Client: The target is the bacterial toxin RelE3: MKVQYRQAFLKDLKQLKSSTSYQRIYEVVFITLEAINTLEEIPNIKAMRGYTSRYRIRIGDYRIGIEVNGDIIEVMRVLHRREFYRYFP

The starting antibody Fv is: VH: EVQLVQSGAEVKKPGSSVKVSCKASGGSIDFDIVSWVRQAPGQGLEWMGAILTLLGKTNYAQKFQGRVTITADESTSTAYMELSSLRSEDTAVYYCARYNVVTQDGYYWGQGTLVTVSS VL: NFMLTQPHSVSESPGKTVTISCTRSSGSITSGPVQWYQQRPGSAPTTVIYENSKRPSGVPDRFSGSIDSSSNSASLTISGLKTEDEADYYCQSSEGIFSPMIFGGGTKLTVL

The predicted pose of the binder on its target:
């Protein structure tokens, strides 16, 4: 699938460089998402309540917010679970 | 348009190092992948490595692992490639090329830097 | 990694159409987007096609790119050839946005 990245996501990710989850988050967004054909291939993905196109991916204590339109995944945010739902969806 | 301006041509002796700079004018490289690609005389394009500038994460071609170092300075919007233990077969034009991961509108290339390695 | 194979040279007359092929050795041509670069003698490469078929701003619409998954190849097509199109052309692909750039060997286009 084609993957697009918002500036906010890239800034979020920069702030997580010291996290033990950083490498796993990096691998999902820059490797795994490009390699999949369907969203069901992503472990720990759930649809956001009230949205048809927005999902979150859980990686440890972090959540990755994405929007999916056809074959395009837009990676929008990555935040600690205690802050994520304040900013996403 | 953001332009990439590289440092000037260099003549080096075998065994020495070279550091080539690549400065973005009129913009930032924060959201860029900056790749380094060389071209020996009469030859094709050869990828050497890249940096994802915002994260400082590097990826090097196996052929150059241990000899190449790619860095970036966000404050000056400048990327660098340093190649050590130079040999005559390292004589080439060295290009930087930028790819913005947000806009995803293809690579934009610097003008190239000729490095000549001769005894 | 995979290889990209291009013809060594092609030639055609002004006003005509030329197609330059780019065949992937292993894995699918659809696994990564294909770029095409033009390099005039003594000059740096410039992007003429990215993401298989998209043109950067300033590239004439007589440049087009396509993918053929049945032959596992990409093609650059230049219609209405002009003498200024005489250059080397490289295809390039990768397995991901931050993966190695894999270049074809280049094709010398002569416009006679």
């Amino acid at each position: 699938m084609k993957v697009q990245y918002r500036q906010a996501f890239l800034k979020d990710l920069k702030q997580l460089k010291s996290s033990t989850s950083y490498q796993r988050i990096y691998e999902v967004v820059f490797i795994t998402l490009e390699a999949i054909n369907t969203l069901e291939e992503i472990p720990n993905i759930k649809a956001m309540r009230g949205y048809t196109s927005r999902y979150r991916i859980r990686i440890g204590d972090y959540r990755i917010g994405i929007e999916v339109n056809g074959d395009i995944i837009e990676v929008m945010r990555v935040l600690h679970r205690r802050e994520f739902y304040r900013y996403f969806p | 348009e953001v332009q990439l301006v590289q440092s000037g041509a260099e003549v080096k002796k075998p065994g020495s190092s070279v550091k080539v700079s690549c400065k973005a004018s009129g913009g930032s490289i924060d959201f860029d992948i900056v790749s380094w690609v060389r071209q020996a005389p009469g030859q094709g394009l050869e990828w050497m490595g890249a940096i994802l500038t915002l994260l400082g994460k590097t990826n090097y071609a196996q052929k150059f692992q241990g000899r190449v170092t790619i860095t970036a300075d966000e404050s000056t919007s400048t990327a660098y490639m340093e190649l050590s233990s130079l040999r005559s077969e390292d004589t080439a034009v060295y290009y930087c090329a930028r790819y913005n991961v947000v806009t995803q509108d293809g690579y934009y290339w610097g003008q190239g830097t000729l490095v000549t390695v001769s005894s | 990694n995979f290889m990209l194979t291009q013809p060594h040279s092609v030639s055609e007359s002004p006003g005509k159409t030329v197609t330059i092929s780019c065949t992937r050795s292993s894995g699918s041509i659809t696994s990564g987007p294909v770029q095409w670069y033009q390099q005039r003698p003594g000059s740096a490469p410039t992007t003429v096609i990215y993401e298989n078929s998209k043109r950067p701003s300033g590239v004439p619409d007589r440049f087009s790119g396509s993918i053929d998954s049945s032959s596992n190849s990409a093609s650059l097509t230049i219609s209405g050839l002009k003498t200024e199109d005489e250059a080397d052309y490289y295809c390039q692909s990768s397995e991901g946005i931050f993966s190695p750039m894999i270049f074809g060997g280049g094709t010398k286009l002569t416009v006679l």

Consultant: All the structures and binding effects we discuss come from computation, not measurement.

Client: Numbering sequentially along each chain, how does arginine in place of VH Lys57 alter recognition of the target?

Consultant: Predicted recognition is essentially unchanged. Both side chains rest against target Tyr26, and arginine adds a hydrogen bond to target Gln23 without evident benefit. The starting sequence remains the working design.

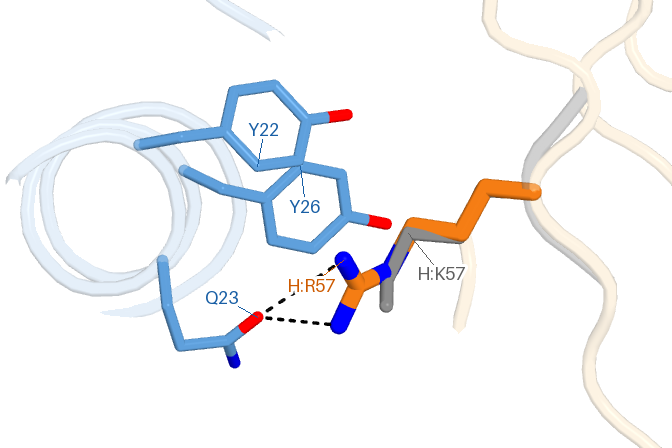
Arginine in place of VH Lys57 near target Gln23 and Tyr26, with the old side chain gray, the new one orange and target residues blue. Throughout, dashed lines are the polar contacts of just the one model drawn; a bond that most other predictions lack is treated as absent in the text.

Client: With glutamine in place of VL Glu51 and histidine in place of VL Gly96, would binding suffer?

Consultant: Yes, predicted binding suffers badly. VL Glu51 forms a salt bridge with target Lys2, and VL Gly96 grazes target Glu34, but the variant cannot be placed reliably. Either lost charge or added bulk could be responsible.

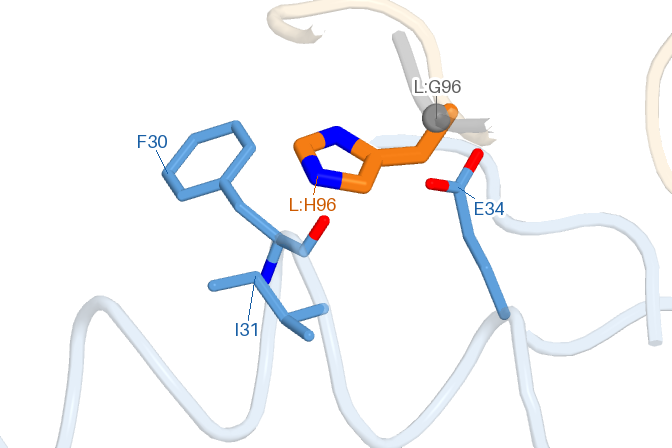
Histidine in place of VL Gly96, overlaid on the earlier pose near target Phe30, Ile31 and Glu34.

Client: True or false: valine in place of VH Thr53 changes binding very little.

Consultant: False; modelled binding deteriorates. Neither residue keeps steady contact with the target, yet the pose shifts. VH Leu54 leaves target Leu10 and Lys14, and VH Phe31 trades target Gln7 for Lys14, which also gains a salt bridge to VH Asp30. The threonine hydroxyl may help shape CDR-H2.

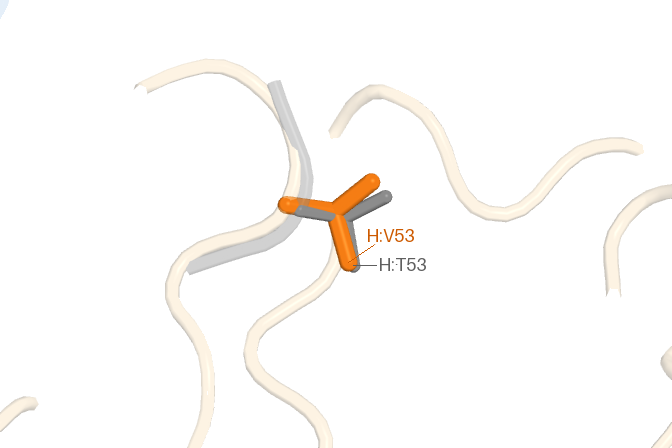
Valine in place of VH Thr53, with the old binder overlaid on the new pose.

Client: What does threonine in place of VH Gln104 do to recognition?

Consultant: It worsens sharply in the prediction. This CDR-H3 glutamine hydrogen-bonds to the backbone of Val3, in a target strand. Threonine yields no dependable pose, perhaps because it is too short to reach that backbone.

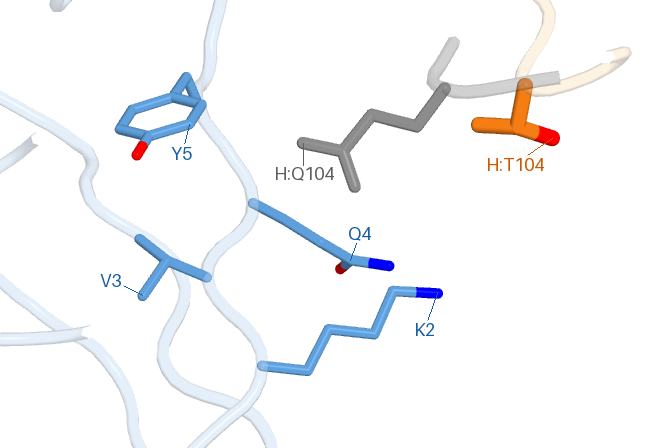
Threonine in place of VH Gln104, overlaid on the earlier pose beside target Lys2 through Tyr5.

Client: Would binding suffer with phenylalanine in place of VH Leu55?

Consultant: Yes, it is predicted to suffer. Leucine lies against target Leu13 and Lys14, with a backbone hydrogen bond to Lys17. The ring also reaches target Leu10, Tyr22, Tyr26 and Phe30, but that bond disappears, and the wider contact apparently fails to compensate.

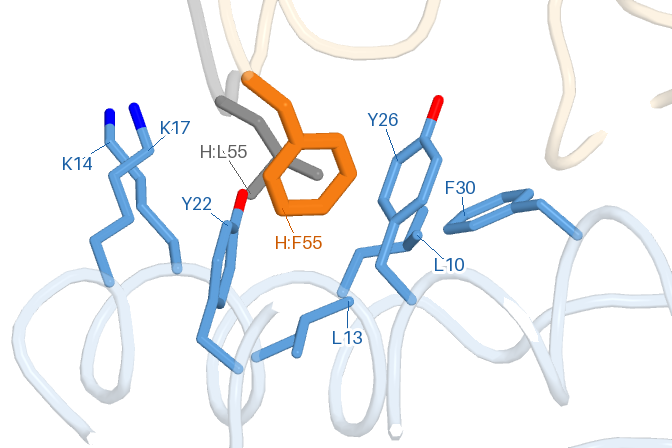
Phenylalanine in place of VH Leu55 among target Leu13, Lys14, Lys17, Tyr26 and Phe30.

Client: True or false: asparagine in place of VH Val102 makes little difference.

Consultant: False; computed binding deteriorates greatly. Valine sits against Gln7 on a target helix, whereas the asparagine variant has no trustworthy placement. Although glutamine is polar, this spot may call for compact nonpolar packing.

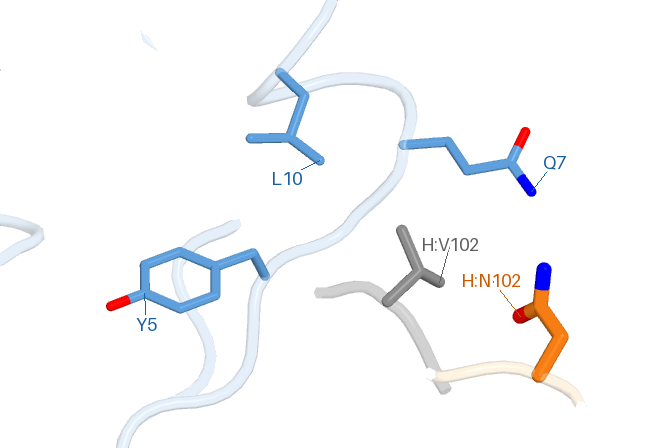
Asparagine in place of VH Val102, overlaid on the earlier pose near target Tyr5, Gln7 and Leu10.

Client: How does phenylalanine in place of VH Val102 affect recognition?

Consultant: Predicted recognition is far worse. Valine's fit against target Gln7 gives way to an uncertain pose. Being nonpolar is evidently not enough, and the ring is probably too large.

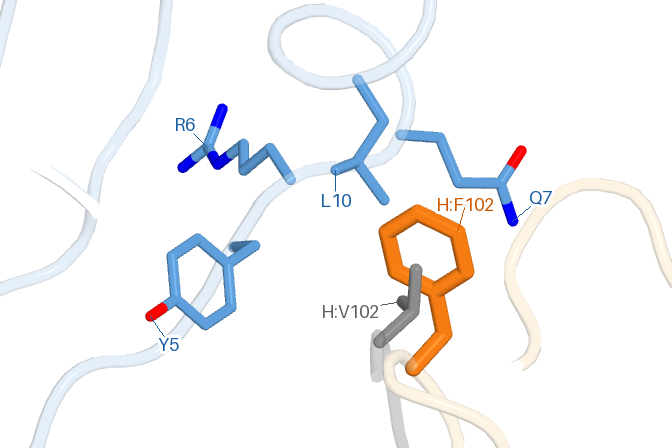
Phenylalanine in place of VH Val102, overlaid on the earlier pose near target Tyr5, Arg6, Gln7 and Leu10.

Client: If aspartate stood in place of VH Gly56, would binding suffer?

Consultant: No, predicted binding actually improves greatly, and the change enters the working design. Both residues only brush target Lys17, so the contacts do not explain the gain. Attraction to that lysine or a less flexible CDR-H2 might contribute.

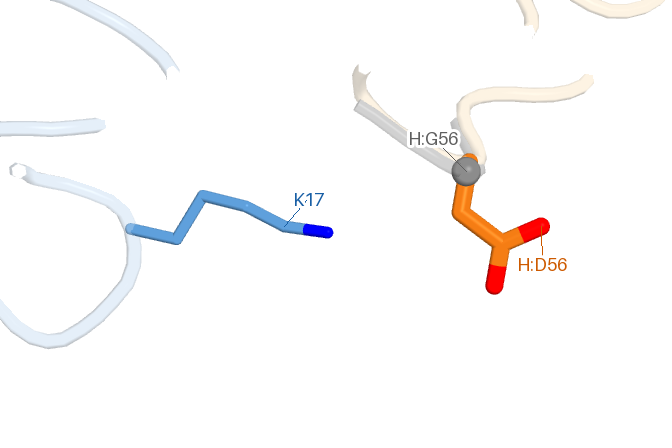
Aspartate in place of VH Gly56 near target Lys17.

Client: True or false: against this working design, threonine in place of VH Val102 changes binding very little.

Consultant: False; binding is expected to weaken. Threonine has nearly valine's shape and still meets target Gln7, but swaps a methyl for a hydroxyl. That suggests a cost for partly burying a polar group here.

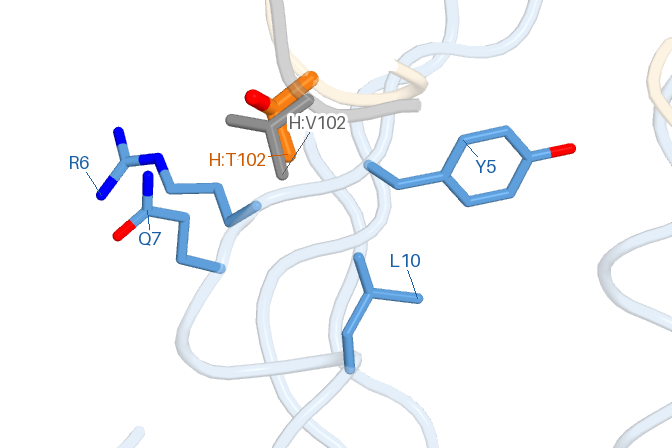
Threonine in place of VH Val102 near target Tyr5, Arg6, Gln7 and Leu10.

Client: How does recognition respond to asparagine in place of VH Leu54?

Consultant: It worsens greatly in the model. Leucine covers Leu10 and Lys14 on a target helix, and with asparagine no reliable pose emerges. An amide is presumably a poor partner for leucine and the hydrocarbon stem of lysine.

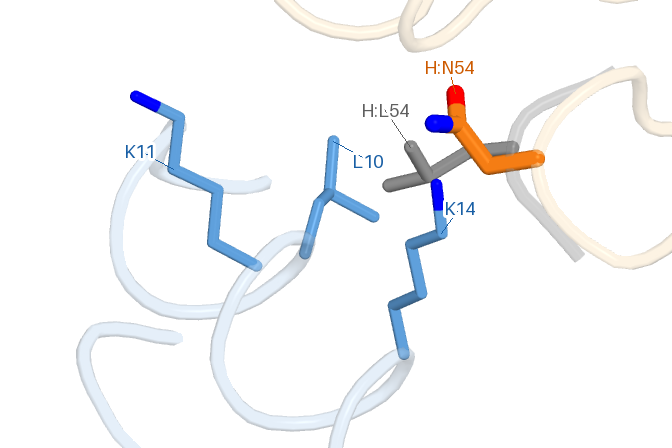
Asparagine in place of VH Leu54, overlaid on the earlier pose near target Leu10, Lys11 and Lys14.

Client: Would tyrosine in place of VH Lys57 hurt binding?

Consultant: Yes, computed binding suffers. Contact with target Tyr26 persists, but VL Ile97 loses its contact with target Tyr5. Since arginine is tolerated, a flexible, positive side chain may suit this position better than a ring.

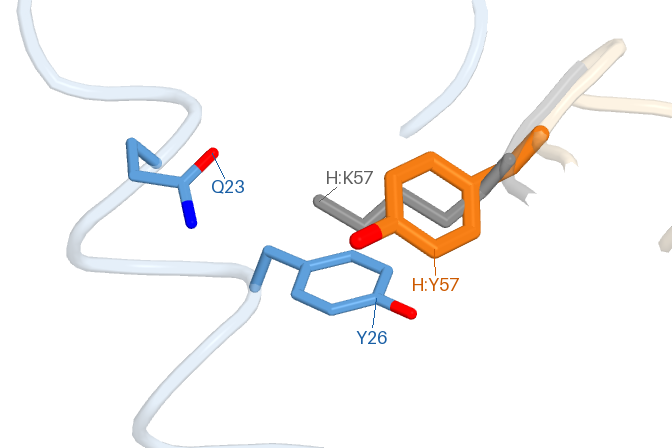
Tyrosine in place of VH Lys57 near target Gln23 and Tyr26.

Client: True or false: isoleucine in place of VH Gln104 leaves binding much as it is.

Consultant: False; predicted binding falls steeply, and the pose is unreliable. Isoleucine's side chain cannot replace the hydrogen bond to the backbone of target Val3. Together with the threonine trial, this suggests a need for a polar group with enough reach.

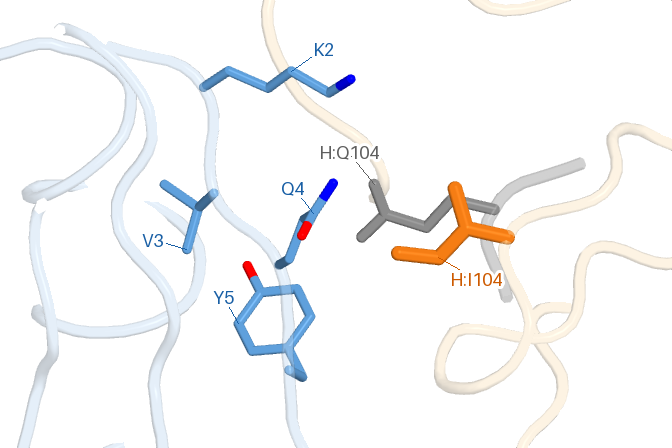
Isoleucine in place of VH Gln104 beside target Lys2 through Tyr5.

Client: How does glutamate in place of VH Leu54 alter recognition?

Consultant: Modelled recognition is much worse. The binder adopts a different pose, with glutamate forming a salt bridge to target Lys17 instead of covering Leu10 and Lys14. The original patch seems to need nonpolar contact despite the nearby positive charges.

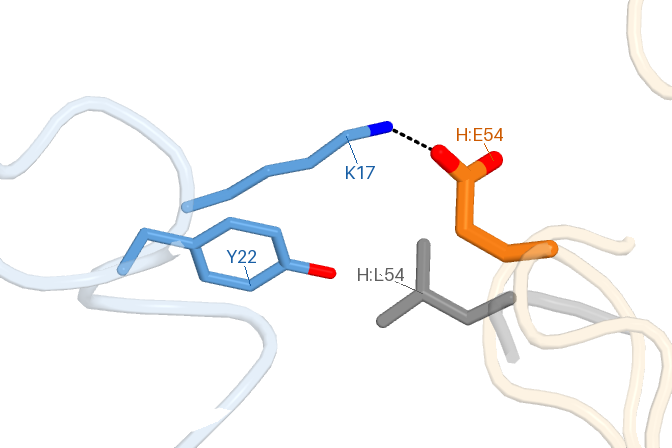
Glutamate in place of VH Leu54 near target Lys17 and Tyr22, with the old binder overlaid on the new pose.

Client: With isoleucine in place of VH Leu54, would binding suffer?

Consultant: No, it is predicted to improve, and isoleucine joins the working design. It keeps leucine's contacts with target Leu10 and Lys14 and adds Lys11. Its different branching plausibly fits this face of the helix more closely.

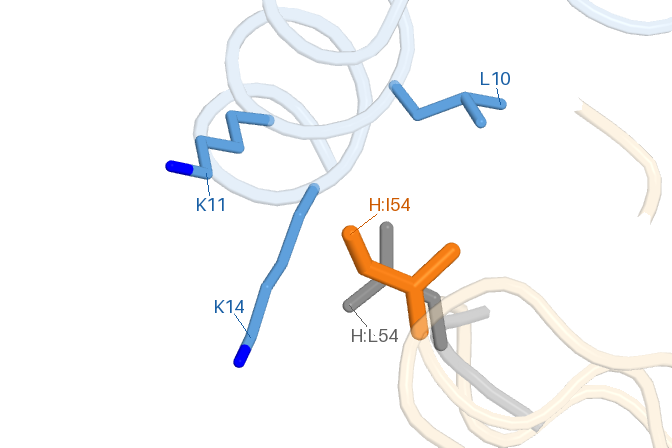
Isoleucine in place of VH Leu54 near target Leu10, Lys11 and Lys14.

Client: True or false: glutamate in place of VH Asp30, together with phenylalanine in place of VH Leu52, changes binding very little.

Consultant: False; computed binding improves, and both are carried forward. Aspartate has no steady contact, while glutamate just reaches target Lys11. Leucine only skims target Phe30, while phenylalanine presses against both it and Leu10. Elsewhere, VH Val101 gains contact with target Tyr5, VH Glu74 loses its salt bridge to target Lys14, and VL Ile97 loses its backbone hydrogen bond to target Glu34. Fuller nonpolar packing may help, but the trial isolates neither change.

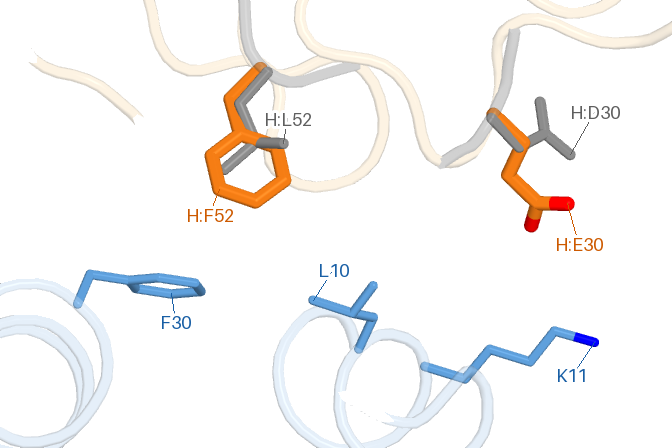
Phenylalanine in place of VH Leu52 and glutamate in place of VH Asp30 near target Leu10, Lys11 and Phe30.

Client: On this working design, how does phenylalanine in place of VH Leu55 alter recognition?

Consultant: Predicted recognition is about the same, so leucine stays. Leucine here contacts target Leu13 and Tyr26, and the ring adds Leu10, Lys14 and Phe30, amid gains and a loss elsewhere. This time the backbone hydrogen bond to target Lys17 survives, which may be why the earlier penalty is absent.

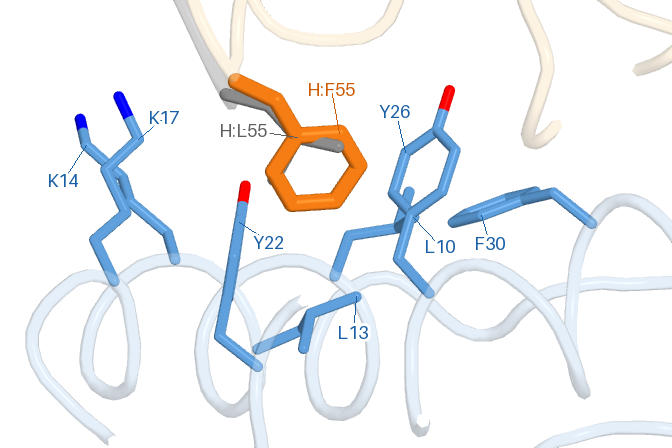
Phenylalanine in place of VH Leu55 among target Leu10, Leu13, Lys14, Lys17, Tyr26 and Phe30.

Client: Would binding suffer with phenylalanine in place of VH Ile54 and glutamate in place of VH Asp56?

Consultant: Yes, predicted binding suffers greatly, and neither is kept. The ring retains contact with target Leu10, Lys11 and Lys14 and adds a backbone hydrogen bond to Lys14. Glutamate, like aspartate, grazes target Lys17, and now Lys14 too. VH Leu55 gains target Phe30, while VH Val101 loses target Leu10. Crowding is possible, but the contacts neither explain so large a drop nor single out one change.

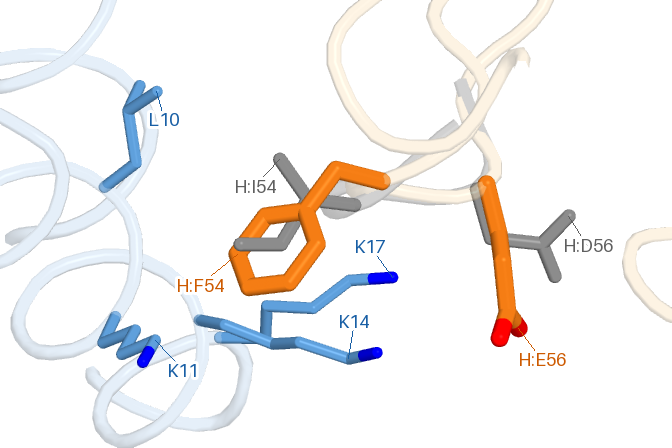
Phenylalanine in place of VH Ile54 and glutamate in place of VH Asp56 near target Leu10, Lys11, Lys14 and Lys17.

Client: Which variant ranks highest overall?

Consultant: The one carrying VH Glu30, Phe52, Ile54 and Asp56, with VL unchanged. Its modelled interface is confident, and it is predicted to bind far better than the start: VH: EVQLVQSGAEVKKPGSSVKVSCKASGGSIEFDIVSWVRQAPGQGLEWMGAIFTILDKTNYAQKFQGRVTITADESTSTAYMELSSLRSEDTAVYYCARYNVVTQDGYYWGQGTLVTVSS VL: NFMLTQPHSVSESPGKTVTISCTRSSGSITSGPVQWYQQRPGSAPTTVIYENSKRPSGVPDRFSGSIDSSSNSASLTISGLKTEDEADYYCQSSEGIFSPMIFGGGTKLTVL

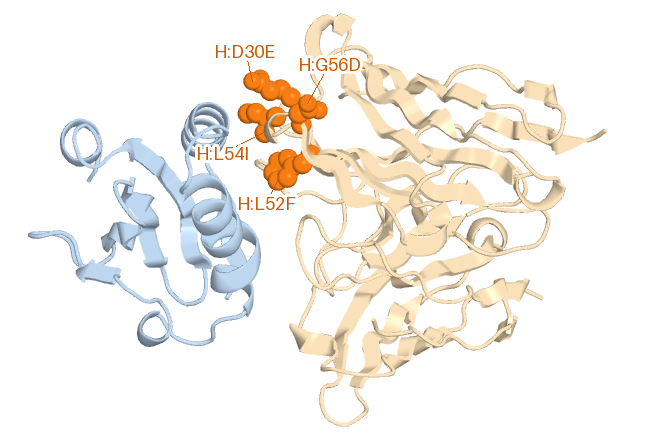
The whole final complex, with the target pale blue, the binder pale orange and side chains that differ from the start as orange spheres.

Client: What does this target want from a binder?

Consultant: The predictions favor nonpolar cover for its helices. VH Phe31, Phe52, Ile54 and Val101 gather around target Leu10, VH Leu55 meets target Leu13 and Tyr26, and VL Ile97 meets target Tyr5 and Phe30.

In CDR-H2, they favor threonine at VH 53, isoleucine at 54, a residue at 55 that preserves the backbone bond to target Lys17, aspartate at 56, and lysine or arginine at 57. In CDR-H3, they favor compact valine at VH 102 against target Gln7, and glutamine at VH 104 to reach the backbone of target Val3. VL Glu51, paired with target Lys2, looks worth keeping, though it is never changed alone.

They disfavor polar or acidic residues at VH 54, tyrosine at VH 57, polar or bulky residues at VH 102, and shorter, branched ones at VH 104. Extra contacts alone do not ensure better predicted binding.